Client: The target is a bacterial DUF5678 domain-containing protein: MTTEKHNYLQLIKANQWASRVFINGDPITITVKDIFVKNSDEFTEFIDQNNEHRILRSELIEVPTFTMD

The starting antibody Fv, numbered sequentially along each chain, is: VH: QVQLQQWGAGLLKPSETLSLTCAVYGGSLSNFYLSWIRQPPGKGLEWIGEITADGSTNYNPSLKSRVTISVDTSKNQFSLKLSSVTAADTAVYYCARMLIEGTADDYINWGQGTLVTVSS VL: DVVMTQSPLSLPVTPGEPASISCRSSQSPLRPGVDRPVDWYLQKPGQSPQLLIYLTSRRASGVPDRFSGSGSGTDFTLKISRVEAEDVGVYYCMQDSQPPITFGQGTKVEIK

In silico complex, binder last:
Amino acid sequence: MTTEKHNYLQLIKANQWASRVFINGDPITITVKDIFVKNSDEFTEFIDQNNEHRILRSELIEVPTFTMD
Amino acid sequence: QVQLQQWGAGLLKPSETLSLTCAVYGGSLSNFYLSWIRQPPGKGLEWIGEITADGSTNYNPSLKSRVTISVDTSKNQFSLKLSSVTAADTAVYYCARMLIEGTADDYINWGQGTLVTVSS
Amino acid sequence: DVVMTQSPLSLPVTPGEPASISCRSSQSPLRPGVDRPVDWYLQKPGQSPQLLIYLTSRRASGVPDRFSGSGSGTDFTLKISRVEAEDVGVYYCMQDSQPPITFGQGTKVEIK
Repeated sequence: MTTEKHNYLQLIKANQWASRVFINGDPITITVKDIFVKNSDEFTEFIDQNNEHRILRSELIEVPTFTMD
Repeated sequence: QVQLQQWGAGLLKPSETLSLTCAVYGGSLSNFYLSWIRQPPGKGLEWIGEITADGSTNYNPSLKSRVTISVDTSKNQFSLKLSSVTAADTAVYYCARMLIEGTADDYINWGQGTLVTVSS
Repeated sequence: DVVMTQSPLSLPVTPGEPASISCRSSQSPLRPGVDRPVDWYLQKPGQSPQLLIYLTSRRASGVPDRFSGSGSGTDFTLKISRVEAEDVGVYYCMQDSQPPITFGQGTKVEIK
């Protein structure tokens, strides 16, 4: 799952797709700008649907690949 | 806008304990490293250490035996104590709030700096 | 500890000309391709340091686009495409990917 999530986020970054994910249970559309590691934690830098520039731990982002029909 | 205001005694005698406080206005302590950095006159910057809002600390090994950083979440403040000061501890001391996660526009905020002079 | 070595330490400039500051890390990245270890600060005389670049290449809000950061591995660069008189001061690189946080020695930029 962690490797699968990383690969999904790298894929949407590479293609600059606006993709729906879940953060704290809420659906949010993001465009990934970068994925980086700091202090052994992985982070995702993204722009959300409100055009806000955000940085979150990647573990807080739920991607659709394991829960979507 | 987030602002950091810092205060504390600026003149100390050798062997005293340096004590500084930093207050955060217009922003949270959560999801940040709350840091102290110093700069001796005419010299470069040295990281002293950091604390997170849950009380977890990390100190520069060169200073660790003399440093205590603490946080008071009820006052939105964090503090530095440096024991057994000498003239080598004379510096401008800065507090800073460094983003762990959140809005990238809040990546870092610096306090105004406090000159601490240790007399001979 | 990761040692950050800046070059040059003194950089006299003429306004309108480009400038470049190098910062070298003593340690290779632990995770190549995903480390973004370097921030750049400008400290003007009598002021707190101000952020220019974070995550190696991201320009901070309000920083003019004449400033750019780049690098990978152990070699990092801050470039100023056209120096202005207000750009004088001491520039510091900083790494925060491996504790303790460490700064370069500083590069003093001044009008010649």

Consultant: All structures and outcomes here are computed predictions, untested by experiment.

Client: With heavy G102R + light Y54V, would the modelled binder hold the target more firmly?

Consultant: No, far less firmly, the prediction says. Heavy Gly102, in CDR-H3, hydrogen-bonds backbone to backbone with target Ile55, while light framework Tyr54 grazes target His53. The mutant has no reliable pose, and the blame cannot be divided.

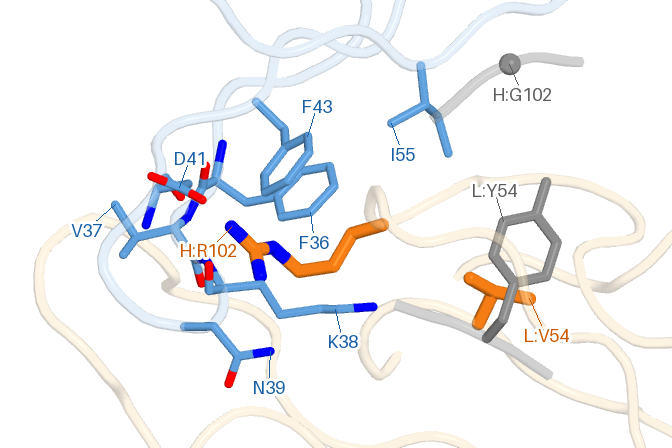
Heavy G102R + light Y54V is overlaid on the incumbent's pose near target Phe36, Lys38 and Ile55, with old side chains gray, new ones orange and target residues blue. Only one of the repeated predictions is pictured each time, with dashes for its possible hydrogen bonds; only those that persist from model to model count as bonds in the text.

Client: Would heavy G102F alone hurt the predicted grip?

Consultant: Yes, severely, and no convincing pose emerges. The backbone's close approach to target Ile55 may leave no room for a ring, or the loop may need glycine's flexibility.

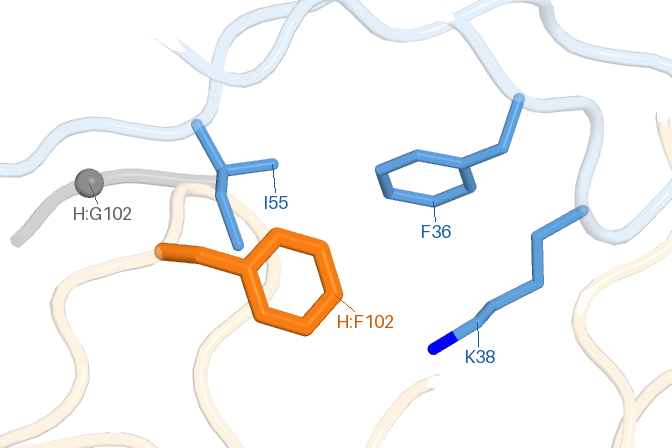
Heavy G102F is overlaid on the incumbent's pose near target Phe36, Lys38 and Ile55.

Client: Is heavy L99I expected to bind worse?

Consultant: Yes, much worse. This CDR-H3 leucine only brushes target Ile55. With isoleucine, its backbone hydrogen-bonds to target Lys38, but heavy Tyr107 loses its bond to that lysine. Branching nearer the backbone may distort the loop.

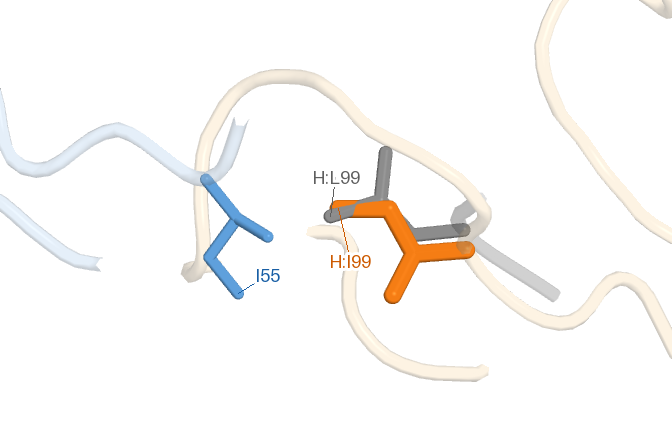
Heavy L99I is shown beside target Ile55.

Client: Does heavy A104R + light D96Q reduce the computed affinity?

Consultant: Yes, sharply. Heavy Ala104 bonds to the backbone of target His53 and nestles against target His53 and Ile55; light Asp96 forms a salt bridge with target Lys38. The mutant cannot be placed reliably. Crowding, the lost charge or both could be responsible.

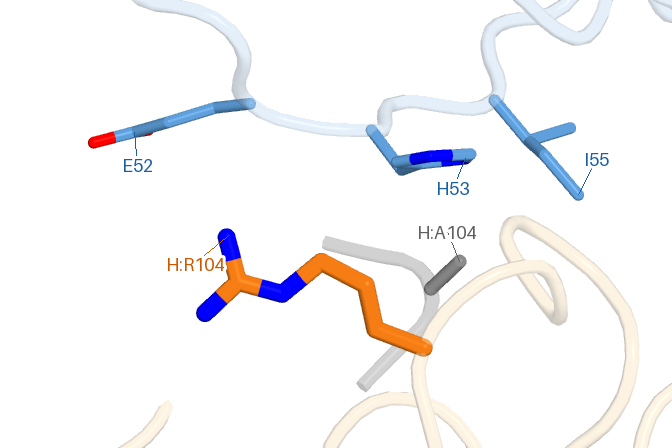
Heavy A104R is shown with target Glu52, His53 and Ile55.

Client: True or false: compared with the incumbent, light S97I changes predicted binding very little.

Consultant: False; it deteriorates greatly. This CDR-L3 serine grazes target Asn39. Isoleucine finds no lasting contact, and light Arg31 comes off target Val37. Such small losses don't fully explain the drop.

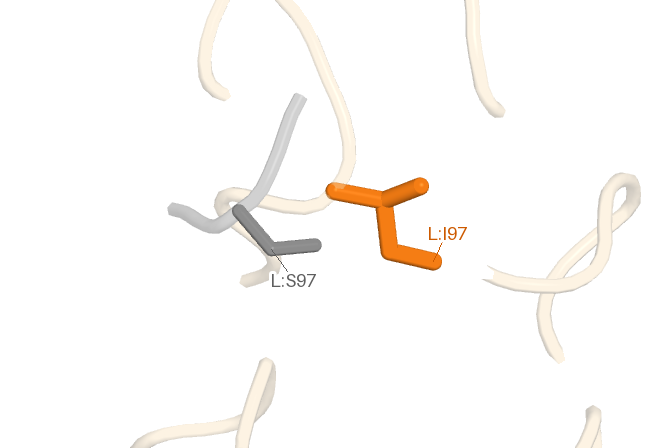
Light S97I is shown with no target residue close enough to draw.

Client: With heavy L99D + light Y54N, would the modelled hold be firmer?

Consultant: No, far weaker. Heavy Leu99 and light Tyr54 only skim target Ile55 and His53 respectively, yet the mutant has no dependable pose. Either original residue might support the binding loops, but the contacts don't settle it.

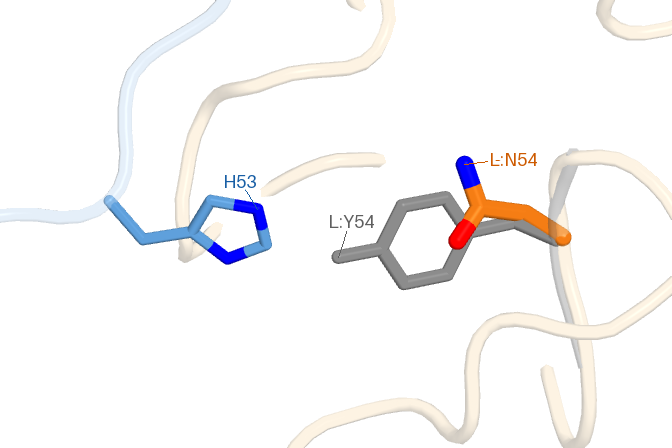
Light Y54N is overlaid on the incumbent's pose beside target His53.

Client: Would heavy A104Y hurt the expected grip?

Consultant: Yes, badly. Alanine fits against target His53 and Ile55, whereas tyrosine yields no trustworthy pose. The ring is probably too large to preserve the backbone pairing.

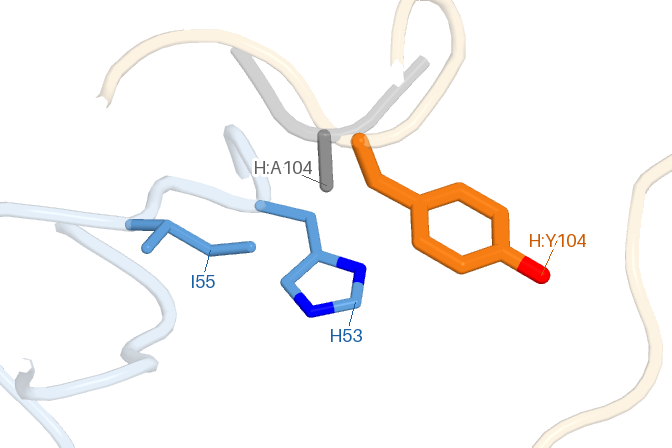
Heavy A104Y is shown with target His53 and Ile55.

Client: Is heavy A104Y + light R58T predicted to bind worse than the incumbent?

Consultant: Yes, worse, though the drop is smaller than with the tyrosine alone. Heavy Tyr104 rests on target Ile55 without alanine's bond to target His53. Light Thr58 lacks arginine's salt bridge to target Glu45 and its bond to the backbone of target Lys33. The pose shifts, gaining contacts at target Lys38 and Asn39 but pulling light Arg31 and Val34 off target Val37. That shift may help accommodate the ring.

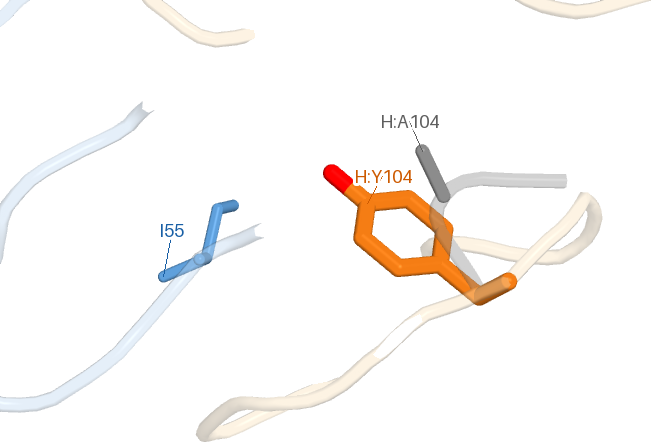
Heavy A104Y is shown by target Ile55, with the old binder overlaid on the new pose.

Client: Does heavy T103I reduce the predicted affinity?

Consultant: No, it raises it, and this mutant becomes the incumbent. Threonine just reaches target His53, while isoleucine lies against target Glu52. The larger nonpolar side chain plausibly covers the carbon stretch of that glutamate.

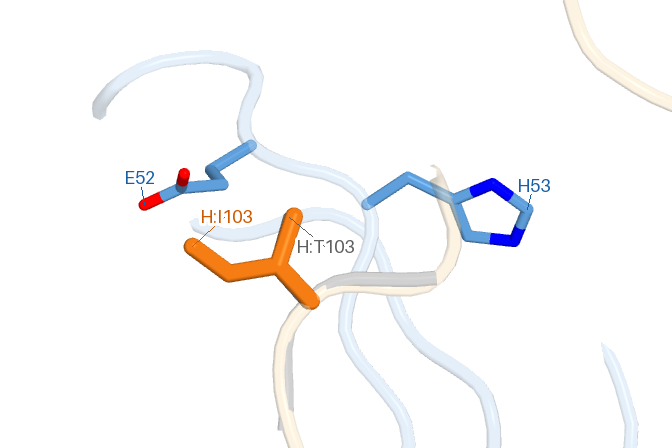
Heavy T103I is shown with target Glu52 and His53.

Client: True or false: heavy Y107L + light R58H changes computed binding very little.

Consultant: False; it deteriorates. Heavy Tyr107's hydrogen bond to target Lys38 goes, and leucine offers no steady replacement. Light Arg58 has a salt bridge to target Glu45 and leans on target His53; histidine instead touches and hydrogen-bonds to the glutamate. Light Asp35 gains contact with target Phe36, apparently too little compensation.

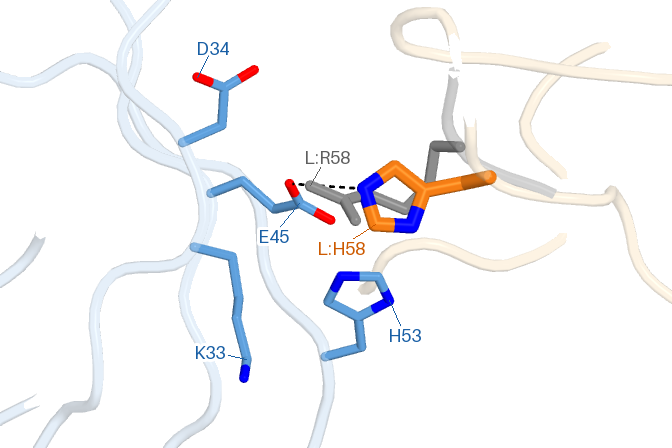
Light R58H is shown with target Lys33, Asp34, Glu45 and His53.

Client: With heavy G102D + light S97T, would the modelled binder hold on more firmly?

Consultant: No, much less firmly. In the incumbent, heavy Gly102 pairs with target Ile55 and light Ser97 brushes target Asn39; the mutant finds no credible pose. Losing glycine is a likely cause, though this pair doesn't isolate it.

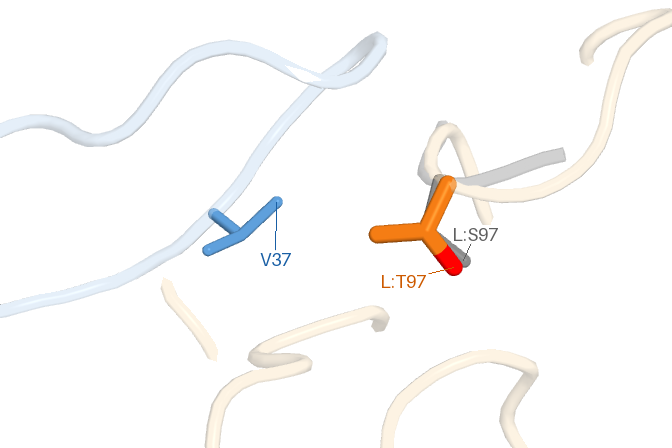
Light S97T is overlaid on the incumbent's pose near target Val37.

Client: Would light D35S hurt the predicted grip?

Consultant: No, it would improve it, so it joins heavy T103I in the incumbent. This CDR-L1 aspartate hardly reaches target Val37. Serine hydrogen-bonds to target Asp34 and pairs its backbone with target Ile35 and Val37, while light Arg31 gains a salt bridge to target Glu42. Removing a negative charge near target Asp34 probably lets the loop settle along the strand.

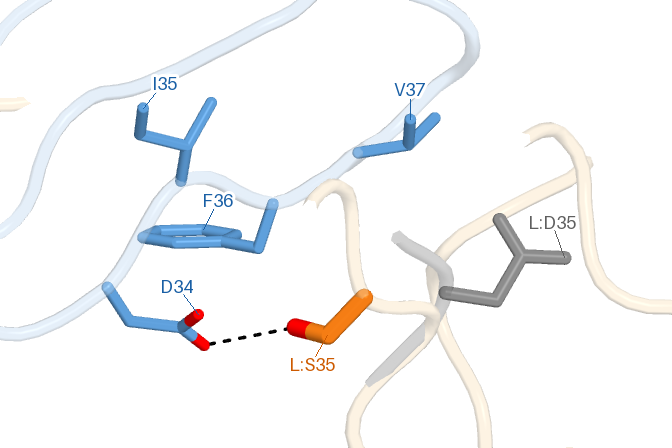
Light D35S is shown with target Asp34, Ile35, Phe36 and Val37.

Client: Is heavy N58H expected to bind worse?

Consultant: No, about equally, and the incumbent stays. Both residues merely graze target Asn39, suggesting that this CDR-H2 position is peripheral.

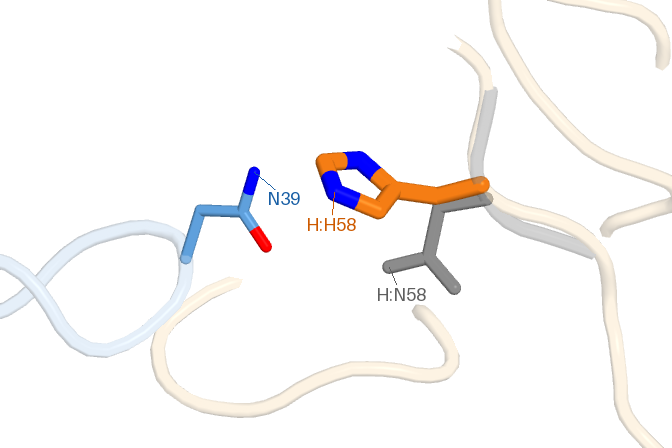
Heavy N58H is shown beside target Asn39.

Client: Does heavy G102Y reduce the computed affinity?

Consultant: Yes, drastically. Glycine's backbone bond to target Ile55 gives way to an uncertain pose, as in every mutant replacing it. That again suggests a need for minimal bulk or an unusual backbone shape.

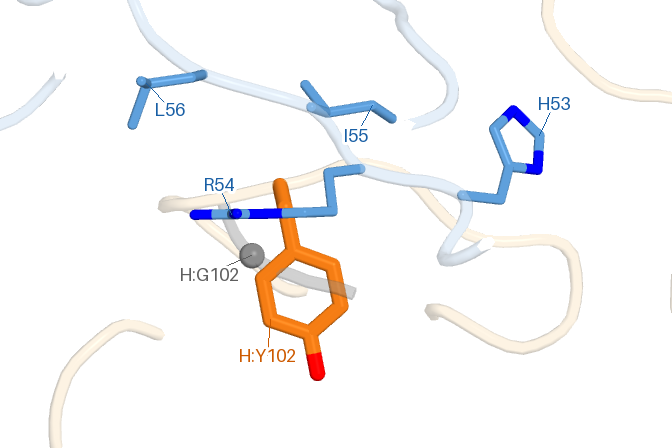
Heavy G102Y is overlaid on the incumbent's pose along target His53 to Leu56.

Client: True or false: heavy I100L + heavy Y107G changes predicted binding very little.

Consultant: True, so neither is kept. Heavy Leu100 meets target Phe43 as isoleucine does. Heavy Gly107 gives up tyrosine's contact with target Ile55, and light Asp96 loses its salt bridge to target Lys38, while light Arg36 gains contact with target Val37. The lost contacts seem dispensable or offset here.

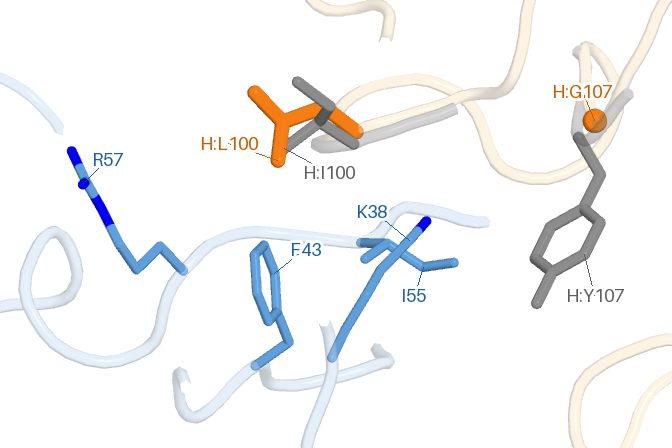
Heavy I100L + heavy Y107G is shown with target Lys38, Phe43, Ile55 and Arg57.

Client: With heavy Y33L + heavy I100F, would the modelled hold be firmer?

Consultant: Yes, firmer, and both enter the incumbent. Heavy Phe100 keeps the contact with target Phe43 and also reaches target Arg57, and aromatic rings suit both partners. In CDR-H1, heavy Leu33 only skims target Asn39, giving up tyrosine's hydrogen bond there and its packing against target Lys38. Heavy Leu99 replaces heavy Tyr107 against target Ile55, and heavy Glu50 loses its bond to target Asn39. Neither change can be credited alone.

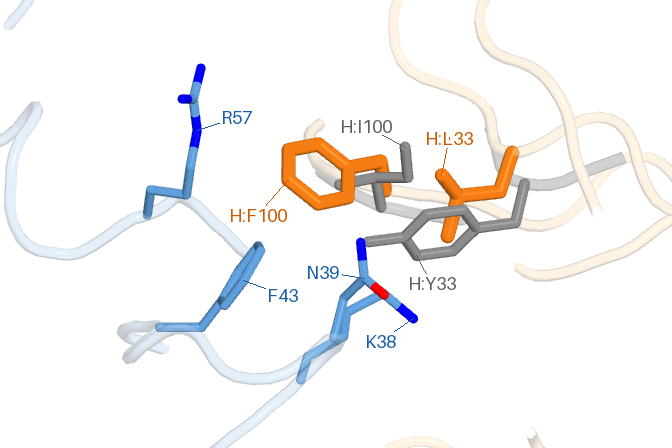
Heavy Y33L + heavy I100F is shown with target Lys38, Asn39, Phe43 and Arg57.

Client: Would heavy I103S + light S97E hurt the expected grip?

Consultant: Yes, greatly. Heavy Ser103 loses isoleucine's packing against target Glu52. Light Ser97 by now bonds to the backbones of target Val37, Asn39 and Ser40; glutamate keeps only the bond to the asparagine. CDR-L1 also lets go of target His6 and Gln10. Contacts regained elsewhere apparently fall short, and either change could be responsible.

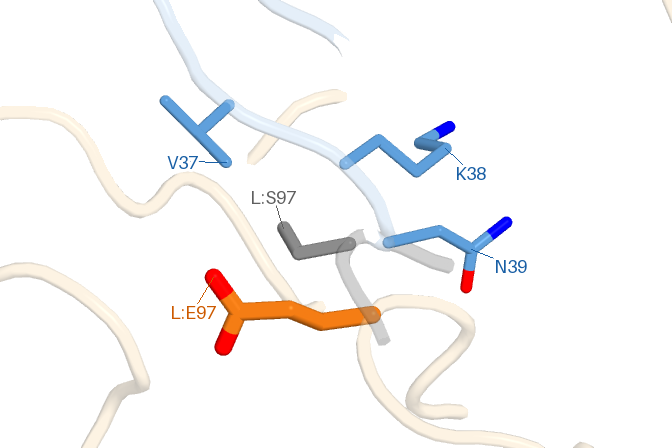
Light S97E is shown with target Val37, Lys38 and Asn39.

Client: Which design comes out best overall?

Consultant: The one carrying heavy Y33L + heavy I100F + heavy T103I + light D35S, predicted to bind far better than the start, with a confidently modelled interface: VH: QVQLQQWGAGLLKPSETLSLTCAVYGGSLSNFLLSWIRQPPGKGLEWIGEITADGSTNYNPSLKSRVTISVDTSKNQFSLKLSSVTAADTAVYYCARMLFEGIADDYINWGQGTLVTVSS VL: DVVMTQSPLSLPVTPGEPASISCRSSQSPLRPGVSRPVDWYLQKPGQSPQLLIYLTSRRASGVPDRFSGSGSGTDFTLKISRVEAEDVGVYYCMQDSQPPITFGQGTKVEIK

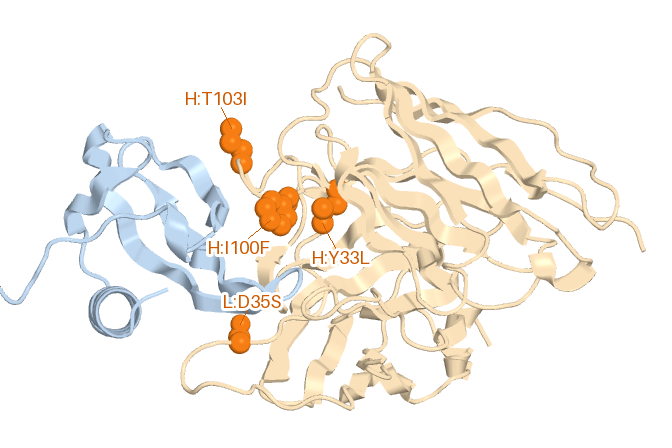
The final complex shows the target in pale blue, the binder in pale orange and side chains differing from the start as orange spheres.

Client: What does this target want from a binder?

Consultant: The predictions favor loops that pair backbone to backbone with its strands. Along target Glu52 to Arg57, they favor glycine at heavy 102, small alanine at heavy 104 and nonpolar isoleucine at heavy 103, with heavy Glu101 meeting the charge of target Arg57. Heavy 100 suits a hydrophobic residue against target Phe43, with phenylalanine faring best when accompanied by heavy Leu33.

Along target Asp34 to Ser40, they favor small, neutral serines at light 35 and 97. Light Arg58 and Asp96 add salt bridges to target Glu45 and Lys38, though the latter seems expendable. They argue against replacing heavy Gly102, adding bulk at heavy 104, putting isoleucine at heavy 99 or light 97, and leaving an acid at light 35.